# Side-chain chemistry of a minibinder for a beta-ketoacyl synthase domain protein

The site posed a problem of mixed chemistry. Its helices, strand and loops presented greasy side chains alongside polar groups and bare backbone, and a binder had to cover the former while compensating the latter for any water it displaced. The target was a beta-ketoacyl synthase N-terminal domain-containing protein from Actinomycetes, and the binder was a 79-residue miniprotein.

Target sequence: MVWADQDALAVLATATVTGGDEPDRHRGASFYADPVAWLVADAVGAVFDAAGQSGKGTGTDVGVLAVSEYGTSHTMREVTAMRDRGRVSPLRFAGANPGSVAGLACIVHGLRGPSLMLSMPPPAARPTVALLARAWLTGGVCRRVVVSEHERGPAGHTVRTVVLTSAEARC

Starting binder sequence: MRLTHYPPAKVYDGDVTLEEILEDAREELRPAVEFAKAVAEILRKAGFPVTVTEEVTIFNLKDDDGNDKSIVDRNAVIQ

Co-folded model of the target and the binder:
Amino acid sequence: MVWADQDALAVLATATVTGGDEPDRHRGASFYADPVAWLVADAVGAVFDAAGQSGKGTGTDVGVLAVSEYGTSHTMREVTAMRDRGRVSPLRFAGANPGSVAGLACIVHGLRGPSLMLSMPPPAARPTVALLARAWLTGGVCRRVVVSEHERGPAGHTVRTVVLTSAEARC
Amino acid sequence: MRLTHYPPAKVYDGDVTLEEILEDAREELRPAVEFAKAVAEILRKAGFPVTVTEEVTIFNLKDDDGNDKSIVDRNAVIQ
């Protein structure tokens, strides 16, 4: 991942997590979220650990950009199957919202900065992500931007996450 | 290109009219639309021709007790 080719961004840390479409009861939460949203939240926690920071209670100084071509499609299929059996789950319906891929990490880590989910393949999203990250950092919207890129393969999900800051702060 | 900002889905009783649902959805989406417009302006200045739309999806279902419910998913979308 080449984030510094525009000279305005610096990588503070990276982390990668992997996983499958595990049932939500393994999360122990009082609410449901898509497996990809949980993996993004895990990756954000891991990248903060690698950067030597806690994400809890940082307020508005961290923005989140999540990239996933398939987003919450696993949950969308589950909701469809439940409806075919005459059942409905409002919590699973909420978890099918594509924005929750970025939003869950904000809830889990207490991040109140900007967040967006880009429904794109990661290579296609990188110019847009770099543009948004630079704009948020130089505009003072936040001091860090976490970028999580999700890929789905035969062996399951991979989420690669970086924490970005402004390279111009060194001058 | 499709970017979304997440507000939670909302559940309405089946006797709530479509007009009432849409008005409530518009009010709850207002801050998300303002955020999406700011993002879209950043993208337009960089040469990405995007627009902001409101997407409201309504699913009419029955709950476990057989009561009619409307589940409403609401998004501000940049594309």
């Amino acid at each position: 991942m080449v984030w510094a080719d525009q000279d305005a961004l610096a990588v503070l840390a990276t982390a990668t997590v992997t996983g499958g479409d595990e049932p939500d009861r393994h999360r122990g939460a009082s609410f449901y979220a898509d497996p990809v949203a949980w993996l993004v939240a895990d990756a954000v926690g891991a990248v903060f650990d690698a950067a030597g920071q806690s994400g809890k209670g940082t307020g508005t100084d961290v923005g989140v950009l999540a990239v996933s071509e398939y987003g919450t499609s696993h949950t969308m299929r589950e909701v469809t199957a439940m409806r075919d059996r005459g059942r409905v789950s409002p919590l699973r319906f909420a978890g099918a919202n594509p924005g929750s891929v970025a939003g869950l990490a904000c809830i889990v880590h207490g991040l109140r900065g900007p967040s967006l989910m880009l429904s794109m393949p990661p290579p296609a999203a990188r110019p847009t992500v770099a543009l948004l990250a630079r704009a948020w950092l130089t505009g003072g919207v936040c001091r860090r931007v976490v970028v999580s890129e999700h890929e789905r393969g035969p062996a399951g999900h991979t989420v690669r996450t970086v924490v970005l800051t402004s390279a111009e702060a060194r001058c | 290109m499709r970017l979304t900002h997440y507000p939670p889905a909302k559940v309405y009783d089946g006797d709530v009219t479509l007009e009432e649902i849409l008005e409530d959805a518009r009010e709850e989406l207002r801050p998300a639309v303002e955020f999406a417009k700011a993002v879209a302006e950043i993208l337009r200045k960089a040469g990405f021709p995007v627009t902001v739309t409101e997407e409201v999806t309504i699913f009419n279902l029955k709950d476990d007790d057989g009561n009619d419910k409307s589940i409403v998913d609401r998004n501000a979308v940049i594309q």

All structures and binding outcomes here were computed by prediction, and none was measured. Each round made one mutation in the working design, meaning the best binder up to that point.

## Round 1: Ala46Lys

The modeled complex suggested that Ala46Lys loosened binding relative to the starting design. The mutation replaced a methyl group in the binder's first helix with a long, charged side chain. Neither version could be placed reliably on the target, so contacts could not explain the loss. Ala46 stayed.

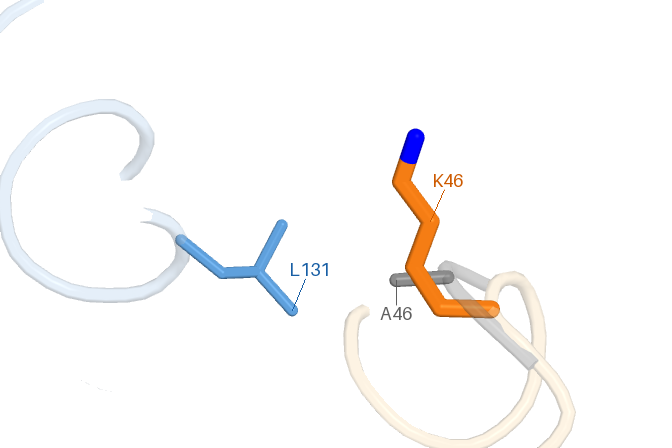
Ala46Lys near target Leu131, with the old side chain in gray, the new one in orange and the target residue in blue. In every panel, a dashed line is a polar contact in that particular model; the description keeps to bonds found in a majority of the models.

## Round 2: Ile42Val

Ile42Val was predicted to make binding no different. The variant did settle into a defined position, with Val42 in the first helix resting against target Leu131 and Ala135, but the starting design offered no dependable contacts for comparison. The mutation was not kept.

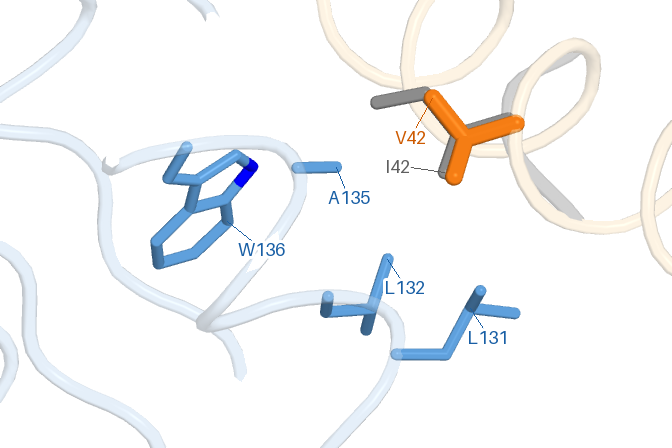
Ile42Val with target Leu131, Leu132, Ala135 and Trp136.

## Round 3: Leu43Val

The Leu43Val variant's affinity was estimated to be lower than that of the working design. Placement was uncertain before and after, leaving no contacts to interpret. Valine's shorter reach or its poorer fit to a helical backbone may have mattered. Leu43 was retained.

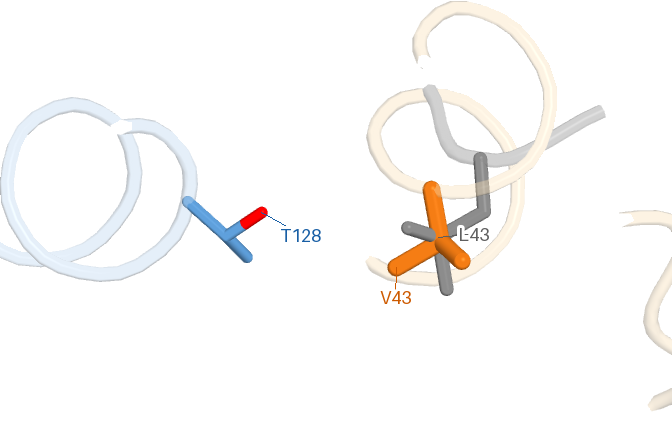
Leu43Val near target Thr128, with the old binder laid onto the new pose.

## Round 4: His5Val

Modeling suggested that His5Val did not change binding. Valine, in the binder's first strand, only grazed target Leu116, and the histidine's role could not be read from the uncertain starting complex. His5 remained.

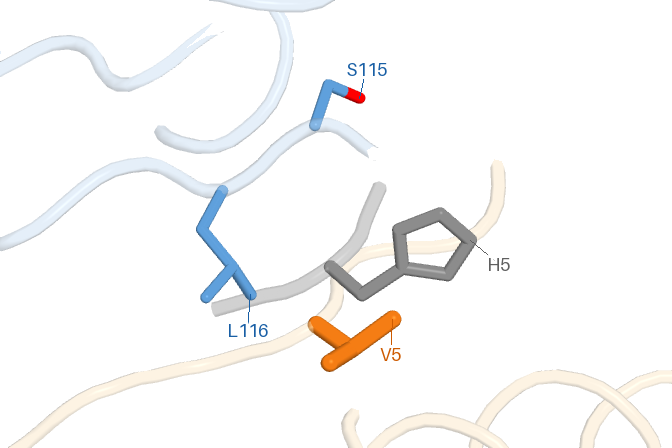
His5Val with target Ser115 and Leu116.

## Round 5: Val11Leu

Val11Leu made no difference to predicted binding. The leucine, in the second strand, found no lasting contact with the target, so its extra carbon probably buried nothing useful. The starting sequence, still without a reliable placement, remained the working design.

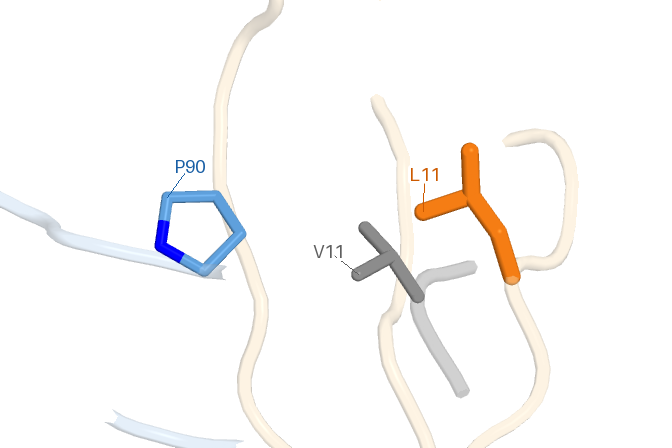
Val11Leu with target Pro90.

## Round 6: Asp73Asn

The affinity of the Asp73Asn variant was estimated to be higher than that of the working design. The previously uncertain complex became well defined, with Asn73 in the fourth strand lying against target Phe93 and hydrogen bonding to its backbone. Unlike a carboxylate, an amide can donate a hydrogen bond, and it costs less to bury beside an aromatic ring, which plausibly explained the gain. Asp73Asn was carried forward.

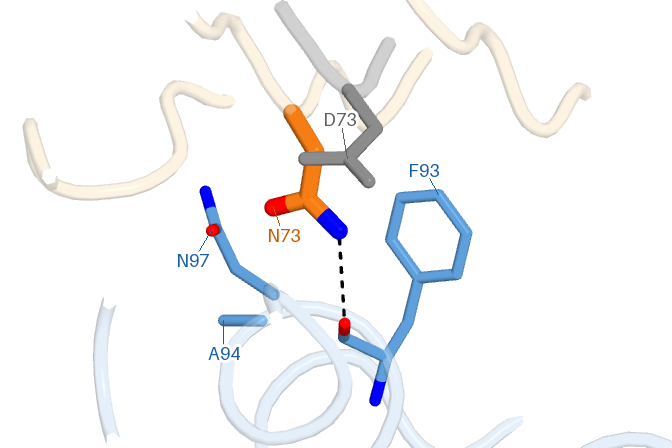
Asp73Asn with target Phe93, Ala94 and Asn97.

## Round 7: Tyr6Arg

The modeled complex indicated that Tyr6Arg loosened binding. Tyr6, in the first strand, had lain across target Asn97, Gly99, Ser100 and Gly103, whereas arginine reached only Asn97 and Gly99. The reduced coverage need not have been the cause, since a flexible, charged side chain may simply have been costly to hold against this uncharged patch. Tyr6 stayed.

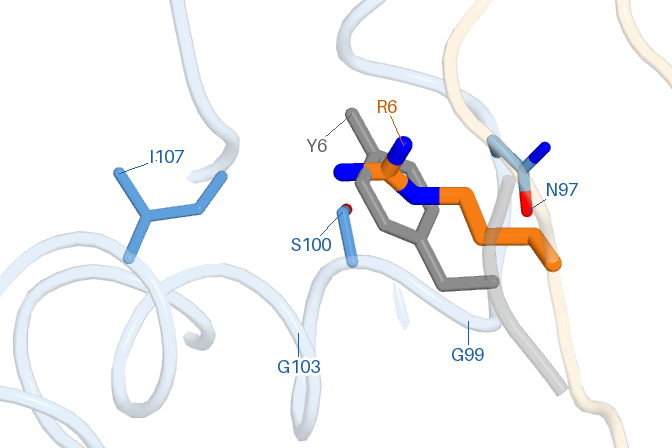
Tyr6Arg with target Asn97, Gly99, Ser100, Gly103 and Ile107.

## Round 8: Asn73Leu

Asn73Leu was predicted to make binding weaker. Leucine lost the hydrogen bond to the target's Phe93 backbone and merely brushed Phe93 and Asn97. Binder Leu61 gained contact with Phe93, but binder Tyr6, Thr57 and Phe59 lost their contacts with target Gly103, Phe93 and Val88, respectively. With both aspartate and leucine faring worse, the position appeared to need a neutral hydrogen-bonding group. Asn73 was retained.

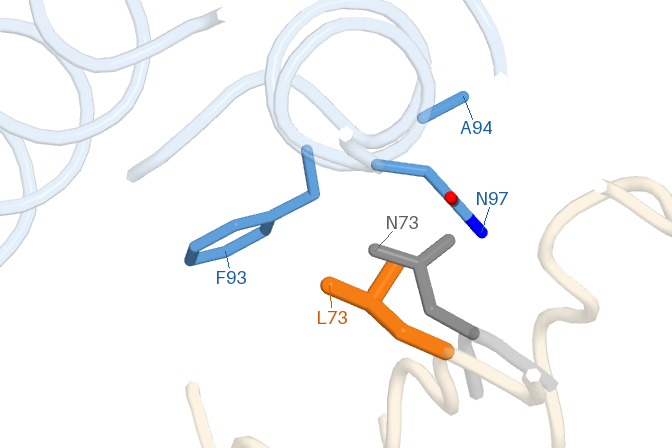
Asn73Leu with target Phe93, Ala94 and Asn97.

## Round 9: Phe59Leu

The Phe59Leu variant's estimated affinity exceeded that of the working design. In the third strand, phenylalanine had touched target Arg83, Val88 and Phe93. Leucine kept Val88 and Phe93, while binder Thr57 lost its own contact with Phe93. These losses did not explain the improvement, although a smaller aliphatic side chain may have fitted the hydrophobic patch more easily. Phe59Leu joined the working design.

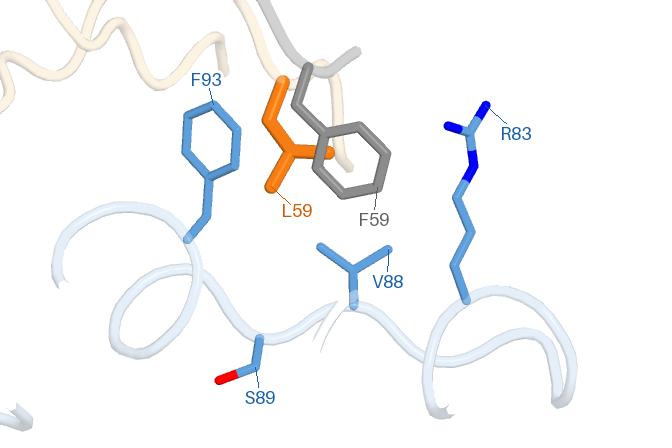
Phe59Leu with target Arg83, Val88, Ser89 and Phe93.

## Round 10: Arg2Lys

The modeled complex suggested that Arg2Lys left binding unchanged. Lysine gave up the arginine's packing against target Ser119 but preserved the main-chain hydrogen bond to that residue. This first-strand position therefore seemed to contribute mostly through its backbone. Arg2 stayed.

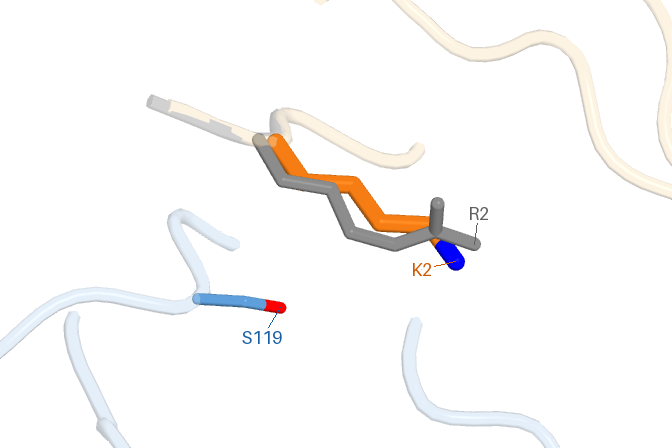
Arg2Lys with target Ser119.

## Round 11: Phe48Tyr

Phe48Tyr was computed to make binding neither stronger nor weaker. Either ring reached from a binder loop to target Leu131, and the added hydroxyl found no hydrogen-bond partner on the target. The shared ring probably did the work, and Phe48 was kept.

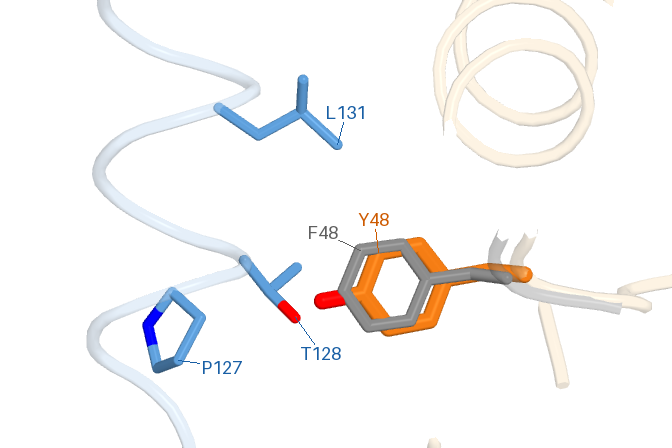
Phe48Tyr with target Pro127, Thr128 and Leu131.

## Round 12: Ile42Val

Ile42Val, now made on the Asp73Asn + Phe59Leu background, gave an estimated affinity close to that of the working design. Isoleucine and valine both met target Leu131 and Ala135, suggesting that the smaller branched side chain covered this helical surface adequately. Ile42 again remained.

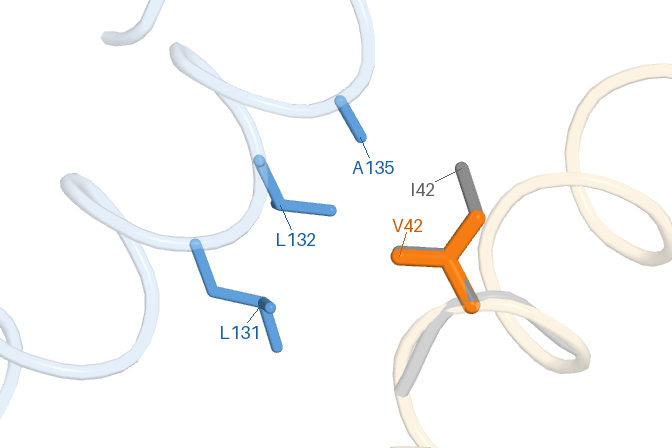
Ile42Val with target Leu131, Leu132 and Ala135.

## Round 13: Ala9Leu

Modeling indicated that Ala9Leu loosened binding. This loop position touched target Ala94 with either side chain. Elsewhere, binder Thr57 regained target Phe93, while binder Tyr6 lost target Gly103. The added bulk found no new partner and may have nudged the binder into a poorer fit. Ala9 was retained.

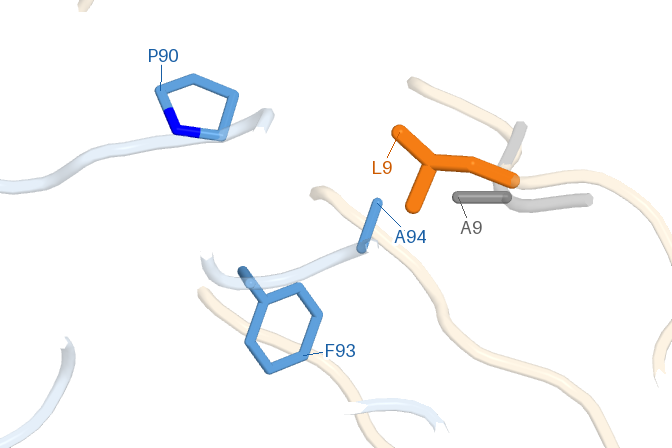
Ala9Leu with target Pro90, Phe93 and Ala94.

## Round 14: Pro7Leu

Pro7Leu was predicted to make binding much stronger. Proline and leucine each only skimmed target Asn97, so direct contact did not account for so large a change. The new packing appeared elsewhere, between binder Ile42 and target Leu132. Proline lacks a backbone NH and restricts strand geometry, so its removal may have relaxed the first strand and let the whole binder seat better. Pro7Leu was carried forward.

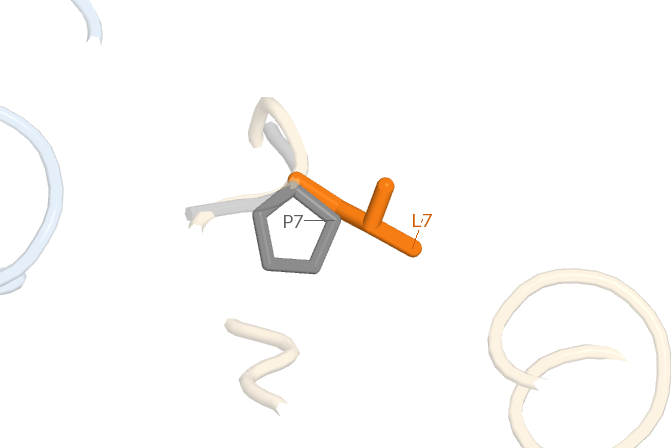
Pro7Leu, with no target residue close enough to be drawn.

## Round 15: Ile71Val

The Ile71Val variant's affinity was estimated to be near that of the working design. From the fourth strand, both side chains lay against target Pro90 and Phe93, so isoleucine's extra carbon appeared dispensable. With no gain, Ile71 stayed.

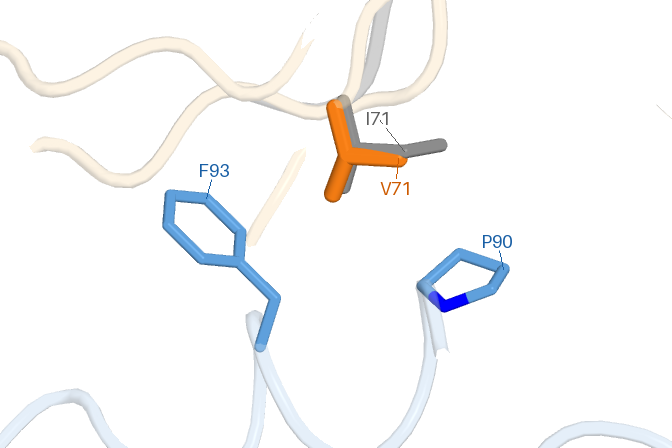
Ile71Val with target Pro90 and Phe93.

## Round 16: Ile78Phe

The modeled complex suggested that Ile78Phe loosened binding greatly. Isoleucine, in the fourth strand, had scarcely reached target Leu116, whereas phenylalanine pressed against it. However, binder Leu3 lost Leu116, and binder Val39 and Ile42 both lost target Leu132. The ring probably acted as a wedge, making its own contact at the expense of the surrounding hydrophobic packing. Ile78 was retained.

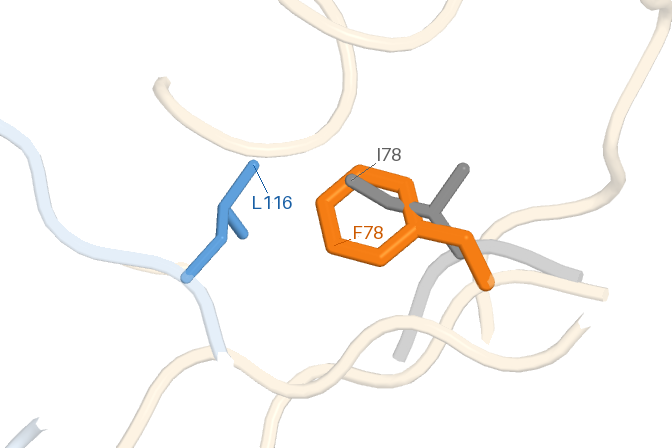
Ile78Phe with target Leu116.

## Round 17: Tyr6Ser

Tyr6Ser made predicted binding no different. Serine gave up the ring's packing against target Asn97, Ser100 and Gly103, but stayed against Gly99 and hydrogen bonded to Asn97 and the Gly99 backbone. Binder His5 also gained a hydrogen bond to target Ser115, and binder Asn73 gained contact with target Asn97. These interactions apparently offset the lost coverage, a compensation that arginine had not provided. Tyr6 stayed.

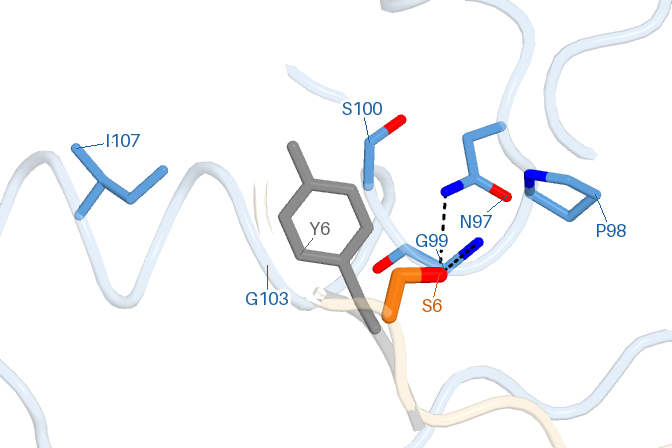
Tyr6Ser with target Asn97, Pro98, Gly99, Ser100, Gly103 and Ile107.

## The final design

The best design in the series carried Pro7Leu + Phe59Leu + Asp73Asn. It was predicted to bind far better than the starting design, and its interface was modeled with confidence.

Final binder sequence: MRLTHYLPAKVYDGDVTLEEILEDAREELRPAVEFAKAVAEILRKAGFPVTVTEEVTILNLKDDDGNDKSIVNRNAVIQ

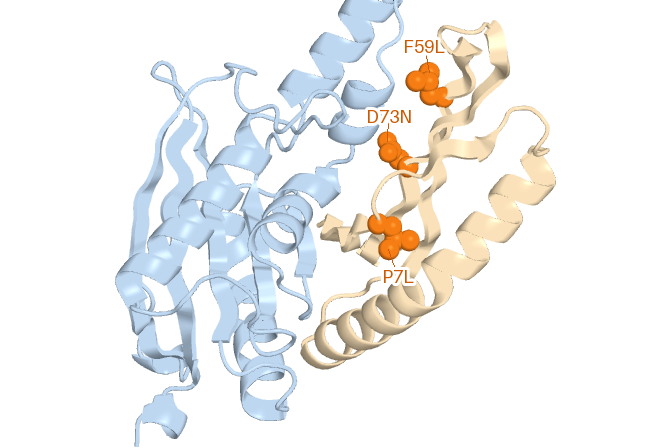
The whole final complex, with the target in pale blue, the binder in pale orange and the side chains that differ from the start as orange spheres.

## What this target wants from a binder

The predictions favored a first strand that paired with the target's strand, with main-chain hydrogen bonds from binder Arg2 and Thr4 to target Ser119 and Met117. Alongside these, binder His5 bonded to the target's Ser115 backbone and binder Leu3 covered target Leu116 and Leu118. Leucine was strongly preferred to proline at binder position 7. Position 6, facing target Asn97 and Gly99, accepted either tyrosine's broad ring or serine's small hydrogen-bonding side chain.

Hydrophobic side chains carried much of the remaining modeled interface. Binder Phe35, Val39, Ile42, Leu43, Ala46 and Phe48 covered the surface around target Leu116, Leu131, Leu132, Ala135 and Trp136. Binder Leu59, Leu61 and Ile71 covered target Val88, Pro90 and Phe93, with leucine preferred to phenylalanine at position 59. Beside that patch, the predictions favored a neutral amide at binder position 73 to bond with the target's Phe93 backbone, while binder Asn75 bonded to target Asn97.

Valine was tolerated at binder positions 42 and 71, but was disfavored at 43 on the uncertain starting background, as was lysine at 46. The predictions also argued against arginine at 6, aspartate or leucine at 73, and added bulk at 9 and especially 78, where a closer local contact came with lost packing elsewhere.